# Shaping a minibinder against a bacterial amidase

The target was an N-acetylmuramoyl-L-alanine amidase from Eubacteriales, possibly a single domain of the full protein. Enzymes of this family cut peptide stems from the sugar chains of the bacterial cell wall. The binding site consisted mostly of loops, with a mix of aromatic, polar and charged side chains.

Target sequence: MAIKIMIDAGHGGFDNGASYNGRTEKNDNLNLALALGDALSELGYDVEFTRTTDVYDSPTRKAQIGNESGSDYFISLHRNAAPYPNKYSGVETLVYNTSGIAYEMAENVDAELAKIGFENLGVEERKNLAVLRRTTMPAILIETGFIDSDKDNYLFDYRFEDIVNAIALGIDETLRG

Starting minibinder, 74 residues: MDIKFSAQIESNGNIIAVAKVDGVISAYETNLKFEILKSESADVKTQDELASFLKSKFGVSDEDAMDLVGESKL

The predicted pose of the binder on its target:
């Protein structure tokens, strides 16, 4: 049986997430989620999504969707935000515990993204995020650069396919390498 | 109103949102069109305190309070 991966495009509907100059996190997250799903499917994974359109579900409901799906792994996609534009740049991946296969996956994803040009901010433990706390399978949350960083947005826009492939590779290396 | 919310959720048919500006945390209840119905300033320093504040002042469930607090980056 193929490994099943739930992909969670953060925010949605009325919840834009962070915004910067008309750019919304929810749209970047959805575009990235759909492309990652295609990349992982090409690698032989079964893929499901918490959303494939611009709809709202609470963080707890997104975790429930993952739990009800029977997925082996849960991958949440977000963009970071700073107190003011261009203060911070880089990628980080959040985990519930800095141990186990989710931690290894988070480190591998960050490392692959750093090869594209993102600053590697490292893996951080977060106990209070519902999609990490309430999910019953290994889960990570990828902060795919800062939405209010011109540098990171350049990478997101002009290296988008490389970003998708880097995330897919970081996941695949963990699961098969 | 041009408030940059750090996090928002739907609760009880409305939107509950938080913002932190110049070190001050405020919470808001809006309708689905983001028209402010209620606002409260919070003197809180921890996520547990913020969750208790949200439950006390806005009547949100424990689950909704924890979800909002988790998203808020407090």
């Amino acid at each position: 049986m193929a490994i099943k991966i739930m992909i969670d495009a953060g925010h949605g509907g009325f919840d834009n997430g962070a915004s910067y100059n008309g750019r919304t996190e929810k749209n970047d997250n959805l575009n990235l989620a759909l492309a990652l799903g295609d990349a992982l499917s090409e690698l032989g994974y079964d893929v499901e999504f918490t959303r494939t359109t611009d709809v709202y579900d609470s963080p707890t409901r997104k975790a429930q969707i993952g739990n009800e799906s029977g997925s082996d792994y849960f991958i949440s996609l977000h963009r970071n935000a700073a107190p003011y534009p261009n203060k911070y740049s880089g990628v980080e991946t959040l985990v519930y515990n800095t141990s186990g296969i989710a931690y290894e996956m988070a480190e591998n994803v960050d490392a692959e993204l750093a090869k594209i040009g993102f600053e590697n901010l490292g893996v951080e433990e977060r106990k209070n995020l519902a999609v990490l706390r309430r999910t019953t399978m290994p889960a990570i949350l990828i902060e795919t650069g800062f939405i209010d960083s011109d540098k990171d947005n350049y990478l997101f826009d002009y290296r988008f396919e490389d970003i998708v492939n880097a995330i897919a590779l970081g996941i695949d290396e963990t699961l098969r390498g | 109103m041009d408030i940059k919310f750090s996090a928002q959720i739907e609760s009880n048919g409305n939107i509950i949102a938080v913002a932190k500006v110049d070190g001050v945390i405020s919470a808001y209840e809006t309708n689905l069109k983001f028209e402010i119905l209620k606002s409260e300033s919070a003197d809180v320093k921890t996520q547990d305190e913020l969750a208790s504040f949200l439950k006390s002042k806005f009547g949100v469930s424990d689950e909704d309070a924890m979800d909002l607090v988790g998203e808020s980056k407090l």

All structures and binding effects described here were computed, not measured.

At the start, the binder's Gln8, Glu10, Ile15 and Phe34 gathered around the target's Phe14. Its second helix lay against target residues Pro59, Thr60 and Arg134, and its tail reached the target's Asn80. In each round, a script made one or two changes to the current lead, the best design up to that point.

## The first strand and second helix

Round 1 tried Gln8Arg/Glu10Met in the binder's first strand. Both original residues touched the target's Phe14, while Gln8 hydrogen-bonded to target Asp15 and Glu10 made a backbone hydrogen bond with target Tyr56. On this prediction, the pair would make binding much weaker. The variant could not be placed reliably on the target, and neither change could be blamed alone.

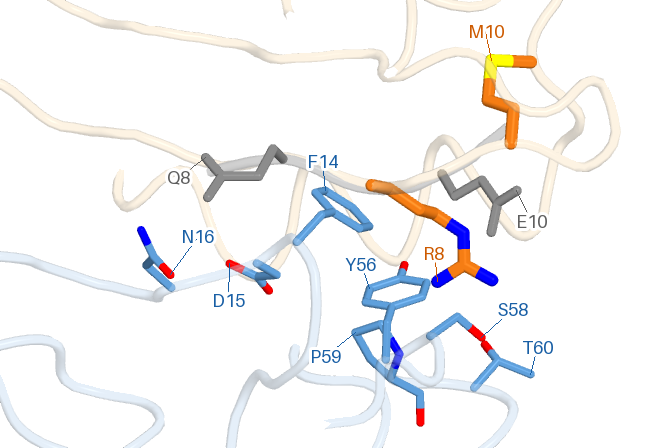
Gln8Arg/Glu10Met laid onto the earlier pose, with old side chains in gray, new ones in orange and target residues, including Phe14, Asp15 and Tyr56, in blue. These views use one predicted model apiece and draw its polar contacts as dashes; a bond that most other predictions lack is treated as absent in the text.

Round 2 made Glu71Trp in the second helix, where the glutamate rested against the target's Pro59. The computed result was a steep step down from the current lead. No dependable binding arrangement emerged, perhaps because a rigid indole was too bulky for a spot that held a flexible acid.

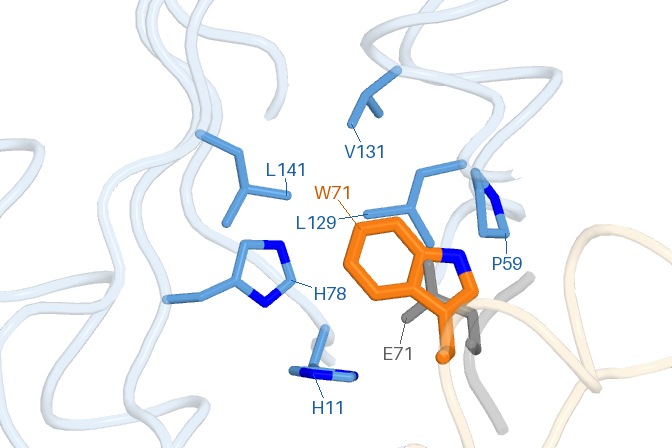
Glu71Trp among target residues including His11, Pro59, His78 and Leu129.

## Outside the contact surface

Round 3 tested Tyr28Phe in the third strand, at a position with no lasting target contact. The variant was predicted to lower affinity sharply, and its placement became uncertain. The lost hydroxyl may have supported the binder's own fold, but the contacts offered no explanation.

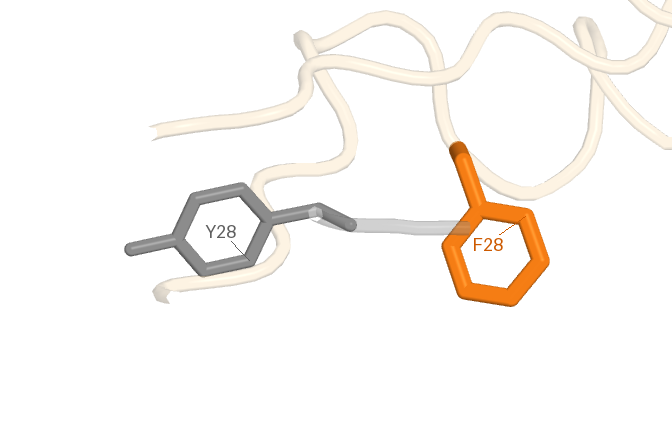
Tyr28Phe laid onto the earlier pose, with no target residue close enough to draw.

Round 4 introduced Leu32Lys at a loop position that also lacked a steady partner on the target. By the calculation, this would make binding stronger, and the variant became the current lead. The lysine found no regular partner either, so the interface did not explain the gain. A charged side chain may simply have suited that loop better than a greasy one.

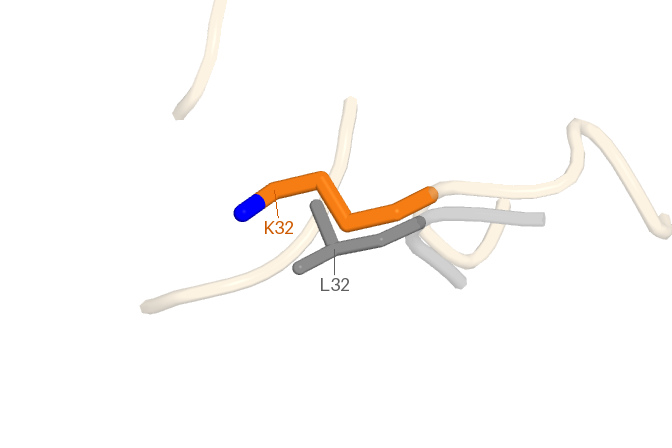
Leu32Lys, with no target residue within drawing range.

## The chain ends and their neighbors

Round 5 combined Lys4Leu/Glu63Leu. Lys4, in the binder's opening loop, had no persistent contact, while Glu63 in the second helix leaned on the target's Thr60. The prediction fell far behind the current lead, with no convincing docked position. Both changes traded charge for hydrophobic surface, and their effects could not be separated.

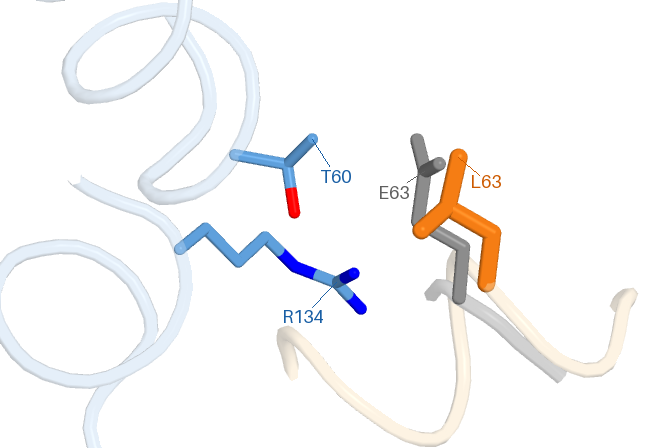
Glu63Leu laid onto the earlier pose beside target residues Thr60 and Arg134.

Round 6 paired Gln8Ala/Lys73Arg. Gln8 lay against the target's Phe14 and Asp15, and Lys73, in the tail, hydrogen-bonded to target Asn80. The variant was predicted to enhance affinity, and both changes joined Lys32 in the current lead.

The binder shifted on the target. Its Arg73 formed salt bridges with target Glu25 and Glu143 and hydrogen-bonded to the backbone of target Arg79, a network suited to arginine's broad guanidinium group. Ala8 nestled against target Asp15 and Tyr56, making a backbone hydrogen bond with the latter.

Nearby, the binder's Glu10 left target Phe14 and Tyr56. Binder Phe5 now met Phe14 and paired backbone to backbone with target Asn16, while binder Ala7 gained a backbone hydrogen bond with Asp15. The small alanine plausibly let the strand draw closer, though the gain could be credited only to the pair.

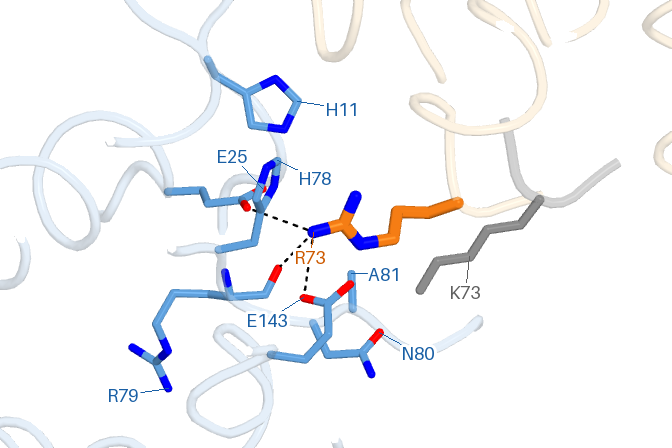
Lys73Arg with target residues including Glu25, Arg79, Asn80 and Glu143.

## The middle of the second helix

Round 7 made Met66Val, where the methionine lay along the target's Asn128 and Arg133. As modelled, this would weaken binding greatly. Valine kept Asn128 but lost Arg133, and the binder's Ala7 lost its bond to target Asp15. A short, branched side chain probably lacked the reach, and valine is also less comfortable in a helix.

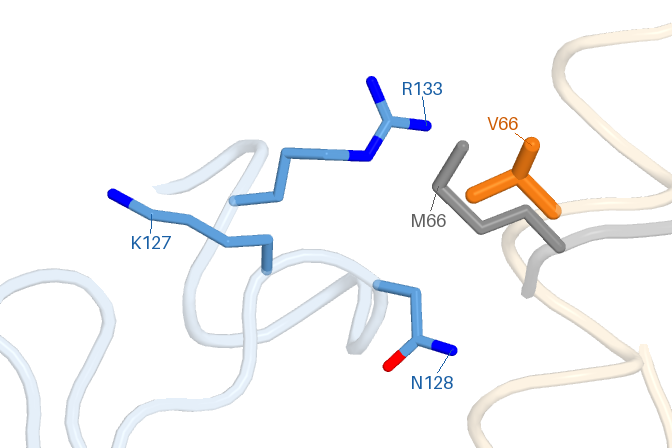
Met66Val beside target residues Lys127, Asn128 and Arg133.

## Around the target's Phe14 and Tyr56

Round 8 tried Phe34Tyr in a binder loop, where the phenylalanine touched both target rings, Phe14 and Tyr56. This was a large predicted regression from the current lead. Tyrosine retained only Phe14, suggesting that an added hydroxyl fitted poorly in this aromatic cluster.

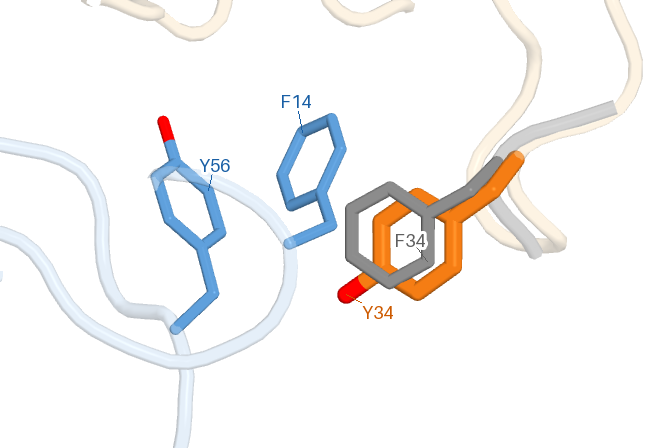
Phe34Tyr with target residues Phe14 and Tyr56.

Round 9 tested Ala8Arg, replacing the alanine that sat against target Asp15 and Tyr56. The variant was computed to have much lower affinity. Arginine touched target Phe14 and formed a salt bridge with Asp15, but the binder moved: Glu10 returned to its original partners, and Phe5 and Ala7 lost their hold on the target's Phe14–Asn16 loop. An attractive charge pair apparently could not repay the cost of accommodating a long side chain.

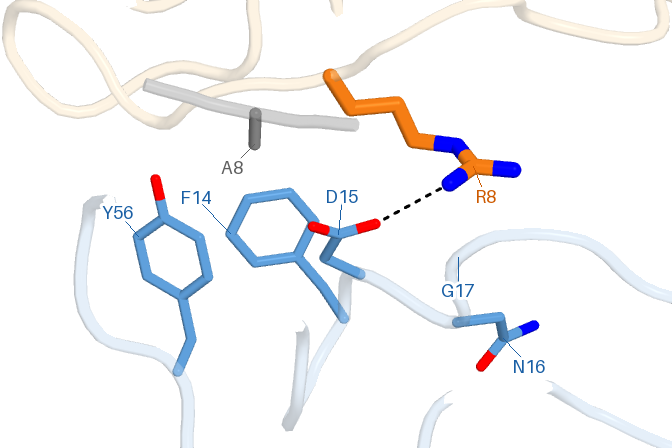
Ala8Arg near target residues including Phe14, Asp15 and Tyr56.

Round 10 made Phe34Gly, at the binder ring that contacted target Phe14 and Tyr56. The prediction was for far weaker binding. Glycine made no sustained contact, and the binder's Phe5 and Ala7 again lost contacts with the target loop. Together with round 8, this suggested that the position needed a large, wholly nonpolar side chain.

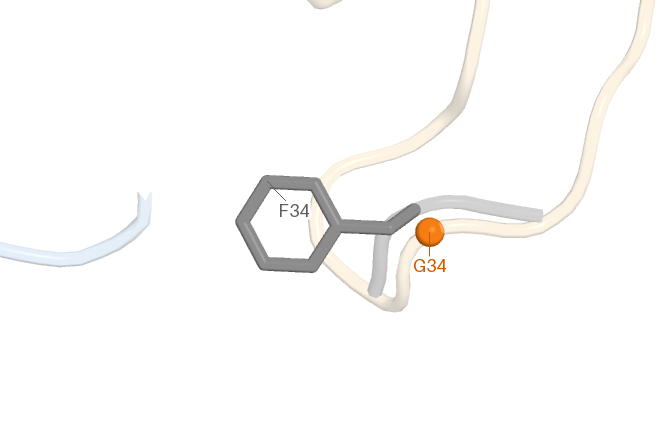
Phe34Gly, with the old binder laid onto the new pose and no target residue near enough to show.

Round 11 introduced Phe5Tyr. The original residue rested on target Phe14, and its backbone bonded to target Asn16. In the calculation, the variant dropped far below the current lead. Tyrosine only grazed target Gly17, and the binder's Ala7 and Ala8 lost their backbone hydrogen bonds to the target. The hydroxyl may have been hard to bury, unsettling the adjoining strand.

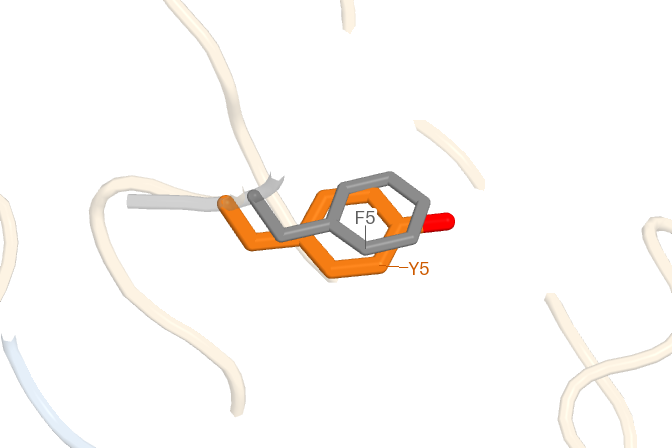
Phe5Tyr, with the old binder laid onto the new pose and no target residue in drawing range.

Round 12 tried Glu10Thr. In the current lead, this glutamate touched the target's Ser58. The change was predicted to reduce affinity substantially. Threonine had no stable partner, the binder shifted, and contacts from its Phe5 and Ala7 to the target loop disappeared. The cost probably lay in that wider rearrangement, although the contacts did not reveal its cause.

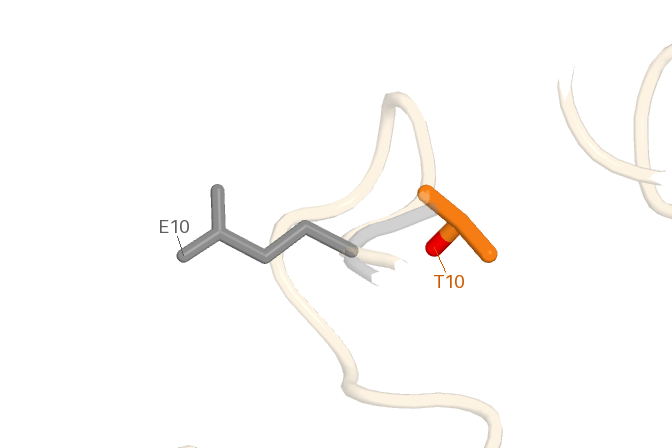
Glu10Thr, with the old binder laid onto the new pose and no target residue close enough to appear.

Round 13 tested Lys4Ile, at a lysine that by now lay against target Asn16. On this prediction, binding would be much weaker. Isoleucine touched target Ser19 instead, and the same Phe5 and Ala7 contacts were lost. A flexible, polar residue may have helped the neighboring backbone line up with the target, a reading also compatible with the leucine variant in round 5.

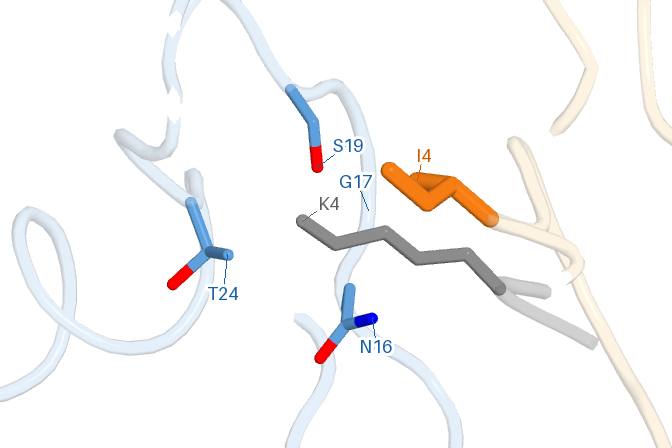
Lys4Ile near target residues Asn16, Gly17, Ser19 and Thr24.

Round 14 made Ile15Phe in the second strand, where isoleucine lightly brushed target Phe14 and Tyr56. The result was a predicted improvement on the current lead, and the change was kept. Phenylalanine settled against both rings, probably filling space that isoleucine had left open. The gain came even though binder Glu10 left target Ser58 and binder Gln47 lost its hydrogen bond to target Asn128.

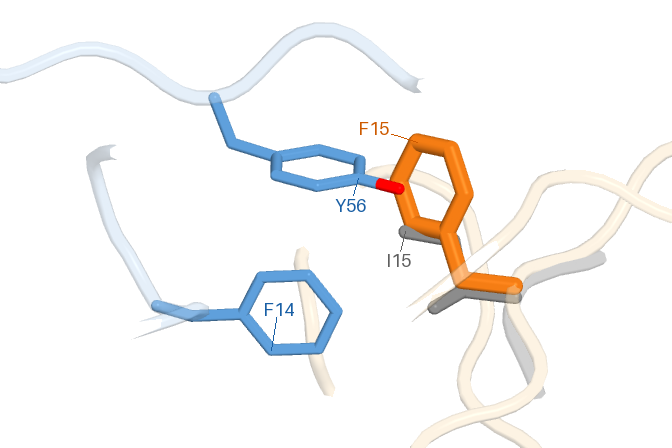
Ile15Phe with target residues Phe14 and Tyr56.

Round 15 combined Ala8Glu/Phe34Tyr. Both original residues contacted target Phe14 and Tyr56, and Ala8 also touched target Asp15. The variant was expected to have far lower affinity, and no trustworthy complex emerged. Glutamate would have brought bulk and negative charge next to Asp15, but Phe34Tyr had already fared badly alone, so the share due to Ala8Glu remained unknown.

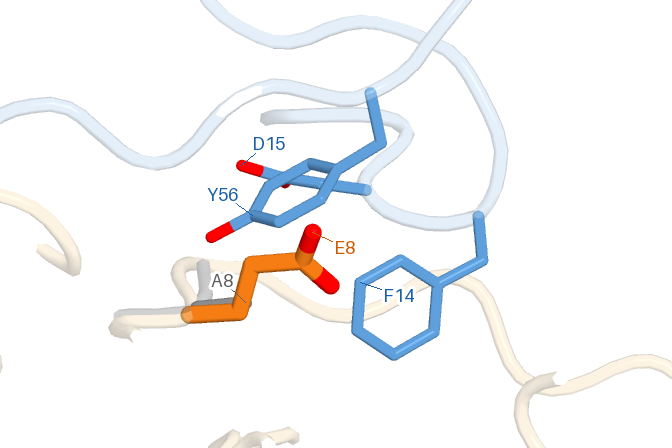
Ala8Glu laid onto the earlier pose beside target residues Phe14, Asp15 and Tyr56.

## The whole interface

The best design overall came from round 14 and carried Gln8Ala/Ile15Phe/Leu32Lys/Lys73Arg. It was predicted to bind far better than the starting design, with a confidently modelled interface.

Final sequence: MDIKFSAAIESNGNFIAVAKVDGVISAYETNKKFEILKSESADVKTQDELASFLKSKFGVSDEDAMDLVGESRL

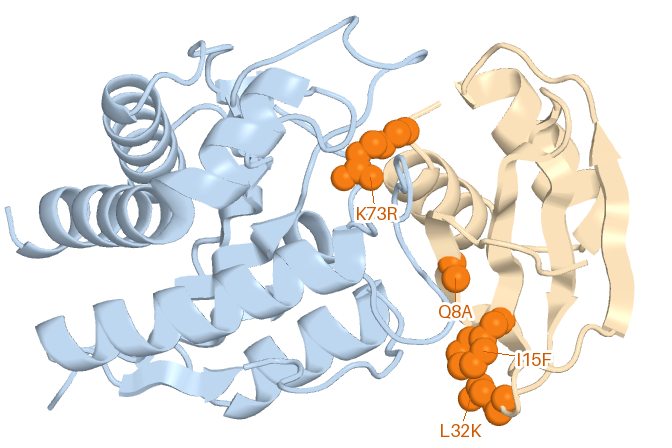
The final complex, with the target in pale blue, the binder in pale orange and side chains that differ from the start as orange spheres.

The predictions favored nonpolar rings around the target's aromatic patch: binder Phe15 and Phe34 against both Phe14 and Tyr56, and binder Phe5 against Phe14. They also favored a small residue at binder position 8, with backbone hydrogen bonds linking positions 5, 7 and 8 to the target's Asn16, Asp15 and Tyr56. That arrangement seemed easily disturbed, since many poorly ranked variants lost part of it.

Elsewhere, the favored design matched charges. Binder Arg73 met the target's Glu25 and Glu143, while binder Glu63 and Asp67 met the target's Arg133 and Arg134, with the long side chain of binder Met66 alongside. Away from the contact surface, the predictions preferred the binder's Tyr28 and Lys32, for reasons that stayed unclear.

The things to avoid in the binder, on these predictions, were tyrosine at positions 5 or 34, glycine at 34, a long side chain at 8, tryptophan at 71, and beta-branched replacements for the flexible Lys4, Glu10 and Met66.